Engineer: The binder covers a patch of helices and adjoining loops on a glutathione S-transferase from Legionellaceae.

The target sequence is: MKLYYTKSACSLAVRIVLNELGRTFQEEEVDLRAKRTKTEENYLEINPKGAVPALRLDNGDILTENQIILQYLADITPGQKLLAPVGDLLRYHTLEWVNYIATELHKTVGMFFHPNLQEETKNLFMSMVMARLNYINEQLAKGPYLMGDHFTLPDAYLFVILRWAHYFKMDLSTYKNLDRFMNIVGERPAVVTSLQQEKQ

The starting design, an 82-residue minibinder, is: EKVTIQARIFQLNDKFYVHLTAIFKKGEDVDDIEFNVYILKDYDMDKASPVKKLDYKGLFEEFKKYGVSKEKFDKIIKEILQ

Modelled complex:
């Protein structure tokens, strides 16, 4: 299978999960402005939505949407510990976190990539971000991970979005549980490898 | 010229696994390849050992501690460098 990615984009969560699962994959870097791959393919022919991640499967099919790709990778990997089986309530609490991050955190922190935000718009989105980070920080008191003692799918996604928050210099200094989370997740073998792979 | 960074999980024996990362250029002499090694008990990624940065010779010595034969070691190396 092949991961279409952009450095430091939300596709890093898919890379982290691939490495956590010990799965082999090919990778293709995408220039999101030009909508072309590093090998000069037209990216809109691969994913008409023009976004990363996209995952090309072994049968040639293309799967998109970060939260869906994460579920698929867990579900096809025998013996994985990132997502509970279908019908187990823990599965749906895990997916509840993935969905919350995708809609409530990714889409608010991600607004700060916009080059021309007016100050009033920045203030609105900052207040939304801080409310969500405060909630997540409180929940991580039970930690060190979102589901407790074990790393699961939403932890990979949260790690990536918190990297954006740090990149934008958002003041997270009062959120001690977020800081602990970032340190513990950042030291995981798969996360170390994932960051190294994107640095080349 | 391109650096390849490839990670896989291999079973060493009944109780131990390795998260093995190889950092290499295709066609590079295996003696020049860097390996990052994390030992895992019971396939538990939450409790990985501290990293060991090993060369090819040091990697074989580490794997021998877990009962890995030369034959199995050679198969693992072939697989991680593909």
């Amino acid at each position: 299978m092949k991961l279409y990615y952009t450095k430091s984009a939300c596709s890093l969560a898919v890379r982290i999960v691939l490495n956590e699962l010990g799965r082999t994959f090919q990778e293709e870097e995408v220039d999101l402005r030009a909508k072309r791959t590093k090998t000069e393919e037209n990216y809109l022919e691969i994913n008409p939505k023009g976004a990363v991640p996209a995952l090309r499967l072994d049968n040639g099919d293309i799967l998109t949407e970060n939260q869906i790709i994460l579920q698929y990778l867990a579900d096809i990997t025998p013996g994985q510990k990132l997502l509970a089986p279908v019908g187990d309530l823990l599965r749906y609490h895990t997916l509840e976190w993935v969905n919350y991050i995708a809609t409530e955190l990714h889409k608010t922190v991600g607004m700060f990539f916009h080059p021309n935000l007016q100050e009033e718009t920045k203030n609105l989105f900052m207040s939304m971000v801080m409310a969500r980070l405060n909630y997540i920080n409180e929940q991580l008191a039970k930690g060190p991970y979102l589901m407790g003692d074990h790393f699961t799918l939403p932890d990979a996604y949260l790690f990536v979005i918190l990297r954006w928050a740090h990149y934008f210099k958002m003041d997270l200094s009062t959120y001690k549980n977020l800081d602990r989370f970032m340190n513990i997740v950042g030291e995981r073998p798969a996360v170390v490898t994932s960051l190294q792979q994107e640095k080349q | 010229e391109k650096v390849t960074i490839q990670a896989r999980i291999f079973q060493l024996n009944d109780k131990f696994y390795v998260h093995l990362t190889a950092i290499f250029k295709k066609g590079e002499d295996v003696d020049d390849i860097e390996f990052n090694v994390y030992i895992l008990k019971d396939y538990d990624m939450d409790k990985a050992s501290p990293v060991k940065k090993l060369d090819y010779k040091g990697l074989f010595e580490e794997f021998k501690k877990y009962g890995v034969s030369k034959e199995k070691f050679d198969k693992i190396i072939k697989e991680i460098l593909q």

How do the two meet?

Analyst: Binder strands and a loop lie against the target's helix bearing P189, T193, Q196 and Q197, its loop around G22, and its H150. The structures are computed, as is every verdict on whether binding improves, weakens or holds; nothing is measured. Each step mutates the binder and is compared with the reference, the best design so far.

Engineer: What happens with I9L/A48L, in the first strand and a loop?

Analyst: The pair comes out far behind in the prediction. In the reference, binder I9 rests on target G22 and binder A48 on target P189, while the variant has no reliable placement. Leucine branches differently from isoleucine and is much bulkier than alanine, so either mutation could spoil a close fit.

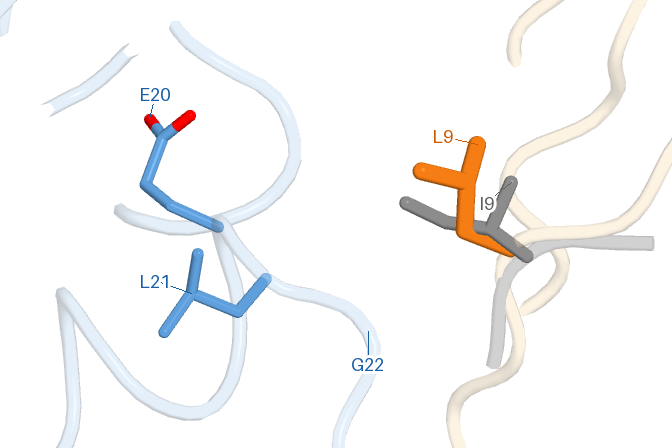
I9L near target E20, L21 and G22, overlaid on the earlier pose, with the old side chain gray, the new one orange and target residues blue. Throughout, dashed lines are the polar contacts of just the one model drawn; the text goes by what most predictions agree on, which may be fewer bonds.

Engineer: And T21F, in the second strand?

Analyst: That also falls far behind. Binder T21 hydrogen-bonds to target T193, and with phenylalanine the model cannot settle on a binding mode. A large ring without a hydroxyl probably suits this small polar site poorly.

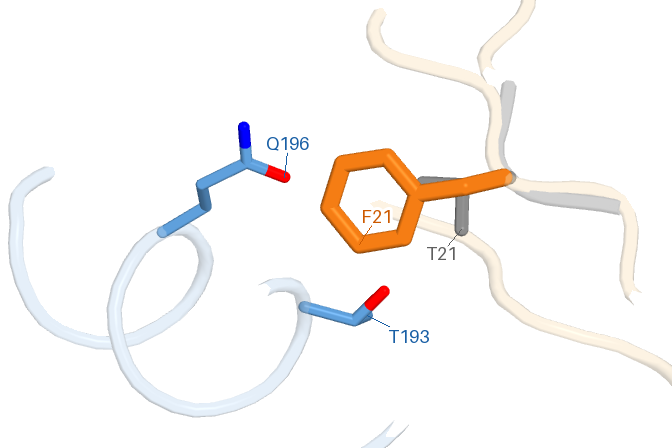
T21F near target T193 and Q196, overlaid on the earlier pose.

Engineer: What about Y38L, in the third strand?

Analyst: The prediction puts it well behind the reference. Binder Y38 lies against target P189, and the leucine variant cannot be docked with confidence. Aromatic faces pack well on proline rings, and a shorter, branched side chain may not supply that surface.

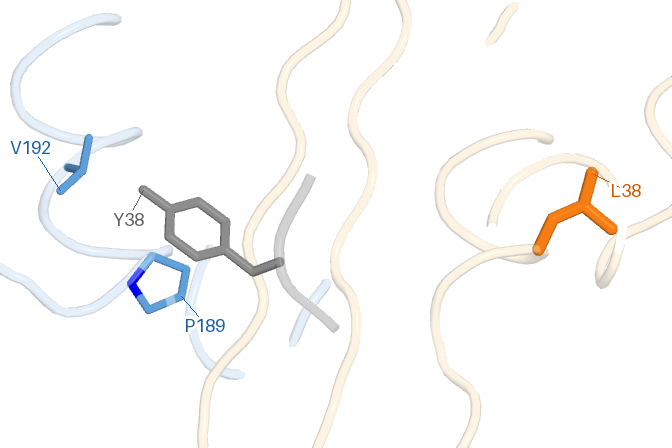
Y38L near target P189 and V192, overlaid on the earlier pose.

Engineer: How does V3D/M45Q fare, in the first strand and a loop?

Analyst: It comes out ahead in the prediction and becomes the reference. Binder V3 only brushes target Q200, whereas D3 forms a backbone hydrogen bond to it. Binder M45 grazes target E20, R188 and P189, whereas Q45 hydrogen-bonds to both the backbone and side chain of E20. Binder K2 also settles against target Q200, though close to the like charge of target K38. Trading loose hydrophobic contact for hydrogen bonds plausibly helps, but neither mutation can take the credit alone.

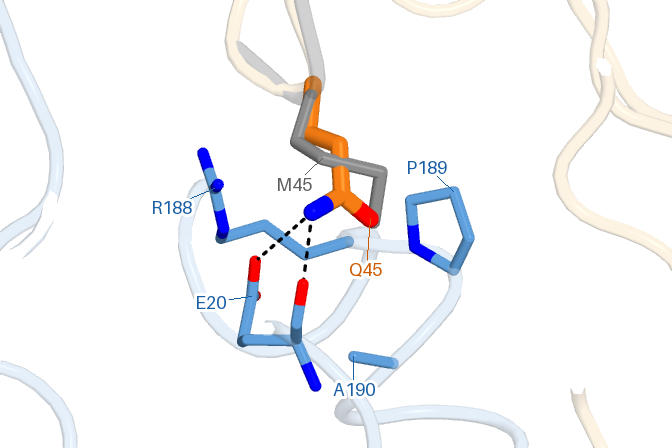
M45Q with target E20, R188, P189 and A190.

Engineer: What does R8S do in the first strand?

Analyst: It moves far ahead in the prediction and is carried forward. Binder R8 leans on target T24, while S8 instead hydrogen-bonds to the backbone of target G22. Glycine leaves its backbone accessible, and a short serine can probably engage it at less cost than holding a long, flexible arginine in place.

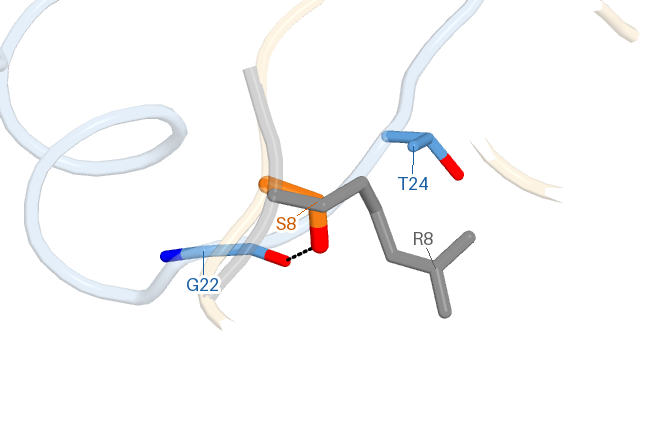
R8S with target G22 and T24.

Engineer: And K2R, near the binder's N-terminus?

Analyst: This one lands far behind. Binder R2 still touches target Q200, but now sits near the positive charge of target K7 as well as K38. Elsewhere, binder I9, H19 and Y43 gain hydrogen bonds to the backbones of target G22, N19 and L21, respectively. Binder H19 and A48 lose their packing on target P189, and binder Q45 loses its bond to the target E20 side chain. Repulsion and the lost packing may outweigh the new bonds.

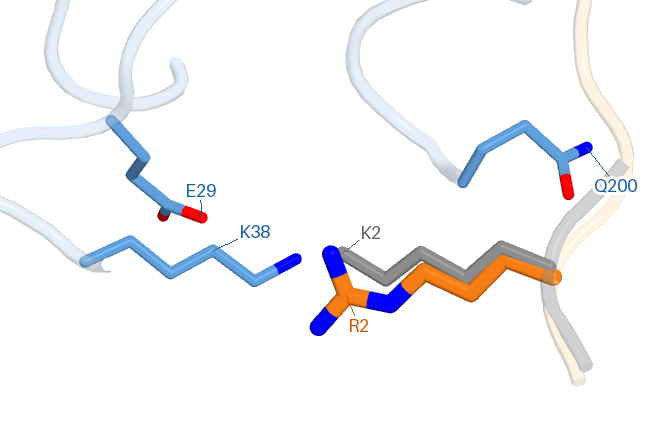
K2R with target E29, K38 and Q200.

Engineer: Where does N36G, in the third strand, leave the design?

Analyst: Far behind the reference in the prediction. Binder N36 only skims target Q196, and G36 has no lasting target contact, but the bond from binder T21 to target T193 disappears too. Glycine tends to loosen a strand, so the harm may be indirect.

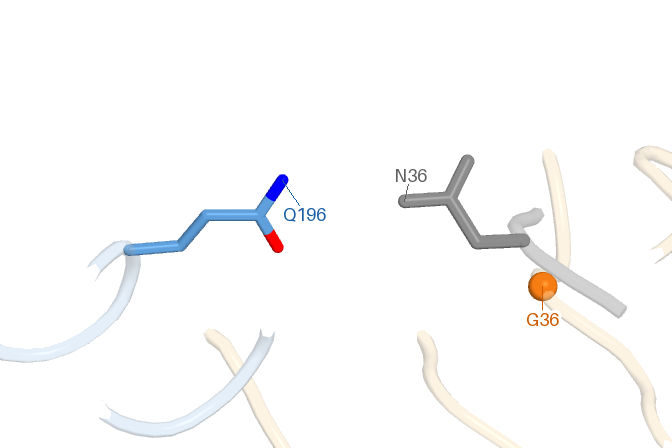
N36G with target Q196.

Engineer: What about Y38F?

Analyst: It trails by a wide margin. Binder F38 keeps the packing on target P189 and adds target V192, so the contacts do not explain the result. With leucine also behind, the position seems to need tyrosine's hydroxyl, not just a hydrophobic surface, though its role is unclear.

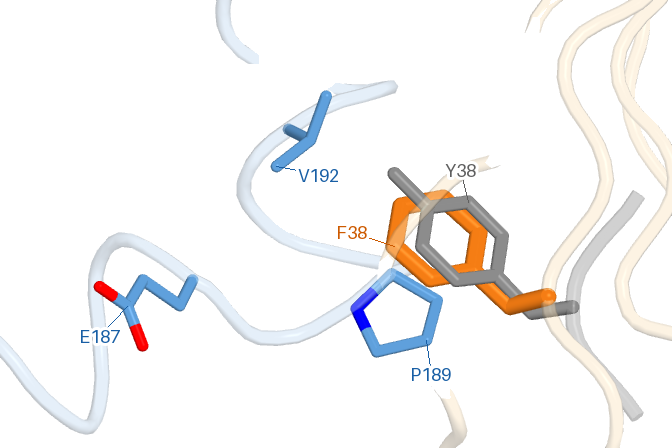
Y38F with target E187, P189 and V192.

Engineer: How does I5A fare, in the first strand?

Analyst: The prediction places it far behind. Binder I5 nestles against target Q196, Q197 and Q200, with a backbone hydrogen bond to Q197, and the alanine variant finds no dependable pose. Glutamines offer nonpolar stems to pack against, and a methyl group probably covers too little of them.

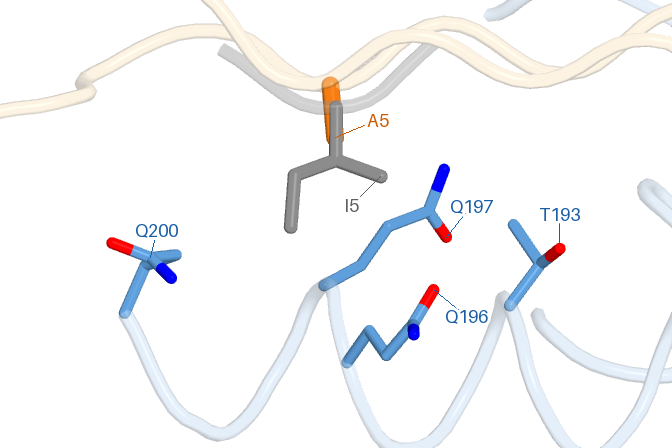
I5A near target T193, Q196, Q197 and Q200, overlaid on the earlier pose.

Engineer: And I5F at the same position?

Analyst: Far behind as well. The arrangement of binder I5 against those target glutamines again gives way to an uncertain placement. Since both a smaller and a larger hydrophobic residue lose, the site appears to select for isoleucine's size and shape.

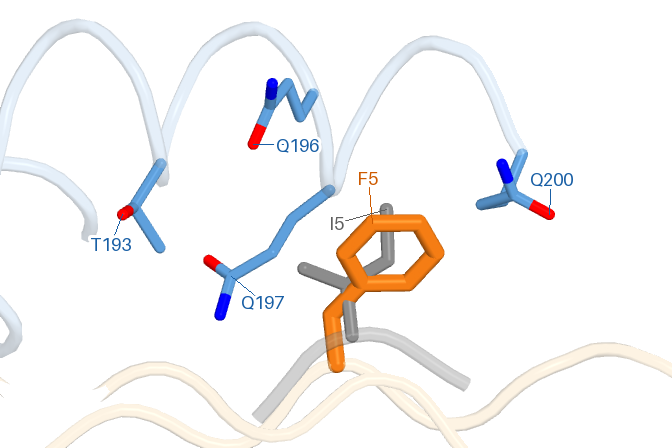
I5F with target T193, Q196, Q197 and Q200.

Engineer: What comes of K2N/A7L, near the N-terminus and in the first strand?

Analyst: Together they drop far behind in the prediction. In the reference, binder K2 touches target Q200 and binder A7 sits against target T193; the variant yields no trustworthy complex. Leucine may crowd the space that alanine fits, but its effect cannot be separated from that of K2N.

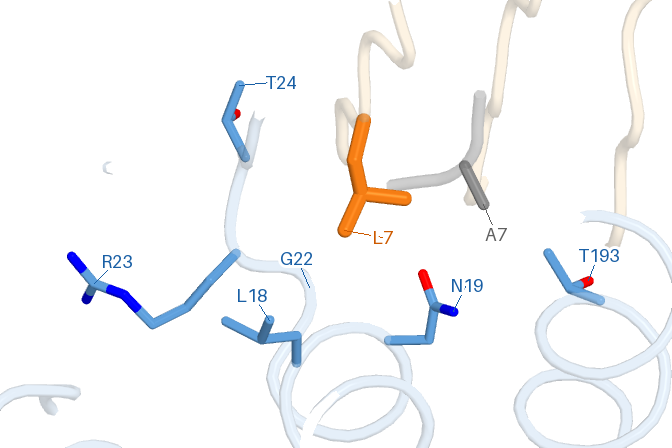
A7L with target L18, N19, G22, R23, T24 and T193.

Engineer: What does H19Y do in the second strand?

Analyst: It comes out ahead and is the new reference. Binder H19 rests on target P189 and A190. Binder Y19 keeps that packing, extends it to target N19 and hydrogen-bonds to that residue's backbone. The longer aromatic side chain seems to bridge the two parts of the patch, apparently making up for binder Q45 losing its bond to the target E20 side chain.

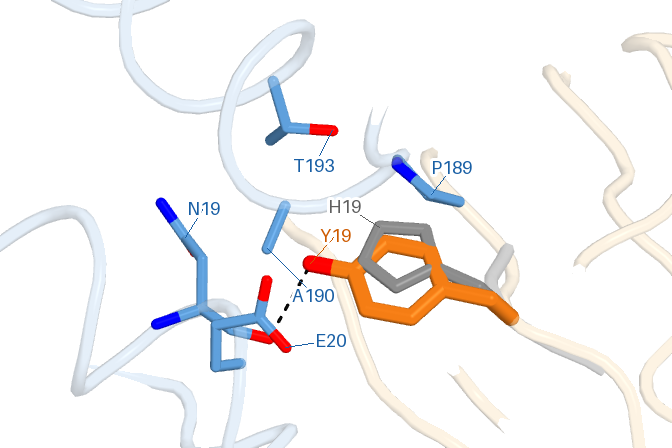
H19Y with target N19, E20, P189, A190 and T193.

Engineer: How about Q45E, in the loop?

Analyst: That leaves the design far behind in the prediction. Binder Q45 hydrogen-bonds to the backbone of target E20, whereas E45 loses the bond and puts a negative charge beside that glutamate. Charged glutamate lacks glutamine's amide donor, which together with repulsion likely accounts for the loss. Binder Y43 gains packing and a backbone hydrogen bond with target K81, without rescuing the result.

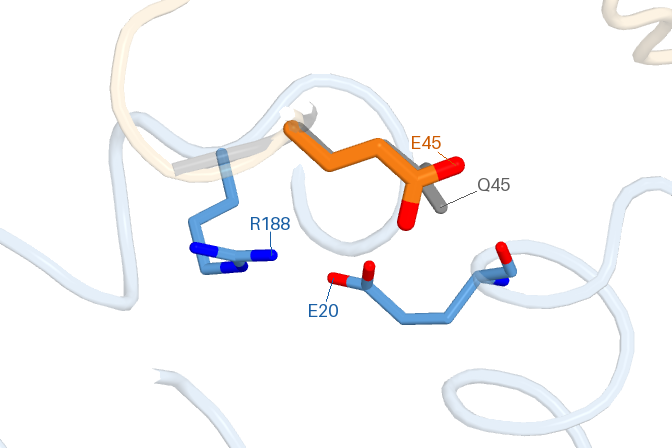
Q45E with target E20 and R188.

Engineer: And I9N/N36P, in the first and third strands?

Analyst: The combination finishes a long way behind. Binder I9's packing on target G22 gives way to N9 merely grazing target E20, L21 and G22, and binder P36 loses the faint touch on target Q196. Binder D42 gains a backbone hydrogen bond to target K81, but binder T21 loses its bond to target T193, and binder D46 its packing on target H150. Proline disrupts strands, and N36G loses the same threonine bond, so strand distortion is plausible, though either mutation may contribute.

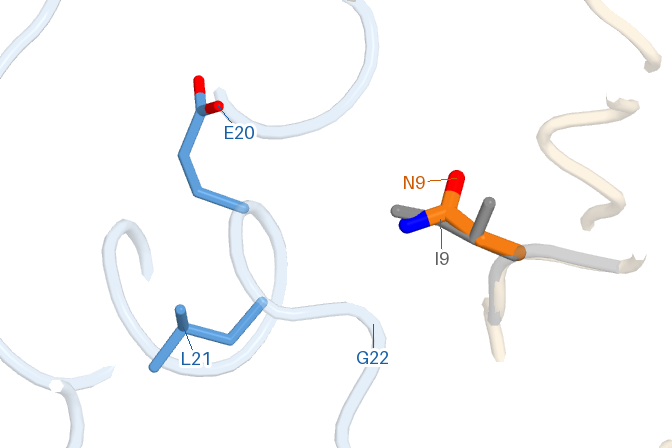
I9N with target E20, L21 and G22.

Engineer: What about I9R by itself?

Analyst: It comes out behind in the prediction, plainly but not drastically. Binder R9 hydrogen-bonds to the backbone of target E20 and gives up isoleucine's packing on target G22. A compact, strand-favoring side chain seems more useful here than a flexible one making a polar contact.

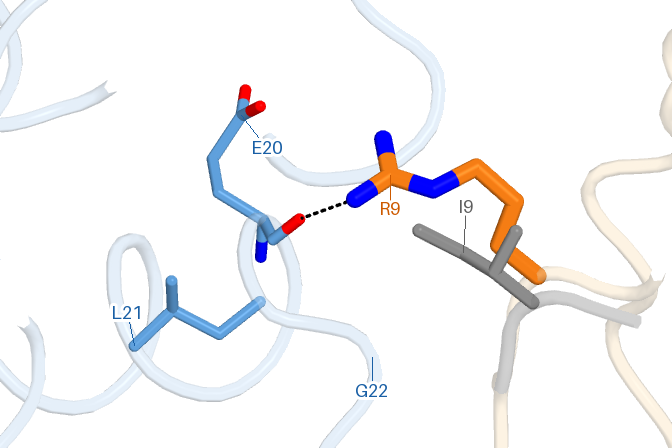
I9R with target E20, L21 and G22.

Engineer: How does D3V/G27D fare, in the first strand and a loop?

Analyst: It comes out about level, and the reference stays. Binder V3 packs against target Q200 in place of D3's backbone hydrogen bond, and binder K2 loses its contact with that glutamine. Binder position 27 has no persistent target contact with either residue. This suggests the aspartate at binder position 3 is dispensable, although G27D could mask an effect.

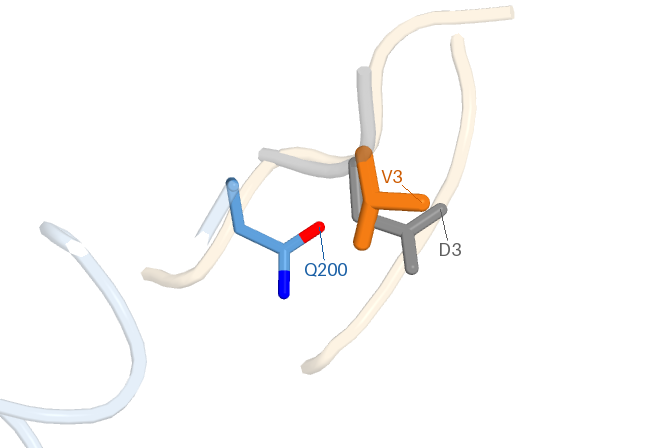
D3V with target Q200.

Engineer: And A7N, in the first strand?

Analyst: The prediction has it far behind. In this reference, binder A7 lightly touches target N19, G22, R23, T24 and T193. Binder N7 packs against and hydrogen-bonds to target N19, and binder Q6 gains contact with target T24, but binder S8 loses its bond to the target G22 backbone. Extra bulk may displace the strand, which would also fit the K2N/A7L result.

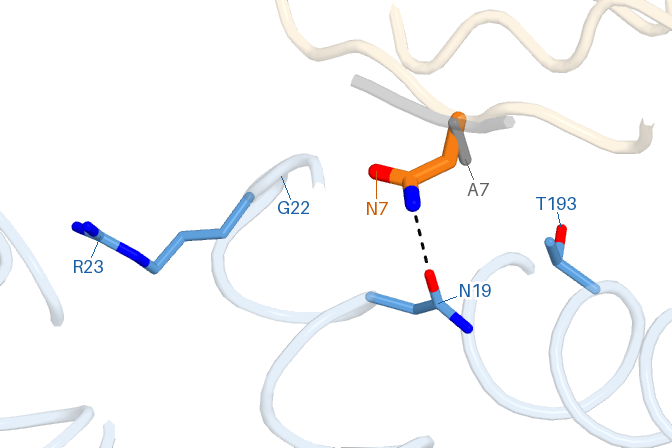
A7N with target N19, G22, R23 and T193.

Engineer: Which design is best overall?

Analyst: The one carrying V3D/R8S/H19Y/M45Q. It comes out far ahead of the start in the prediction, with a confidently modelled interface.

Its sequence is: EKDTIQASIFQLNDKFYVYLTAIFKKGEDVDDIEFNVYILKDYDQDKASPVKKLDYKGLFEEFKKYGVSKEKFDKIIKEILQ

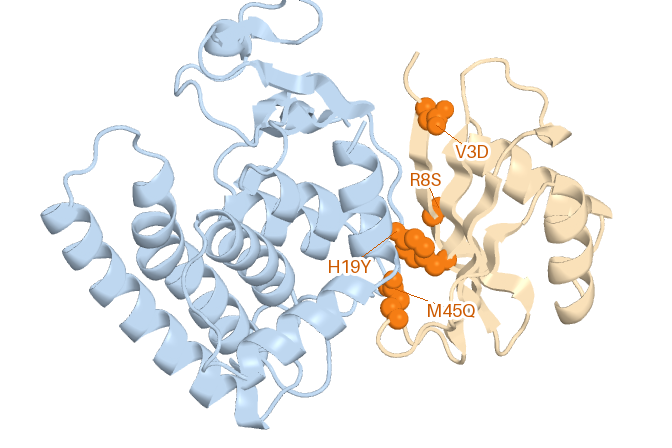
The whole final complex, with the target pale blue, the binder pale orange and the side chains that differ from the start as orange spheres.

Engineer: So what does this target want from a binder?

Analyst: Along the target's helix, the predictions favor binder I5 against Q196 and Q197, a small hydroxyl-bearing residue at binder position 21 for T193, and tyrosines at binder positions 19 and 38 around P189, with Y19 also reaching target N19. At target G22, they favor serine at binder position 8 for the backbone and isoleucine at 9 for packing, with a small alanine at 7. Beside target E20, they prefer a neutral amide at binder position 45. Binder D46 retains hydrogen bonds to target H150 and the F151 backbone and a salt bridge to target R188, though no step tests it. Binder A48 rests on target P189, and binder position 3 appears more tolerant.

The predictions argue against resizing binder I5, adding bulk at binder positions 7 or 21, removing the hydroxyl of binder Y38, and putting strand breakers at binder position 36. They also disfavor arginine at binder position 2 near the target's lysines, and an acid facing target E20. A new hydrogen bond is no sure gain when it costs the packing or bonds already in place.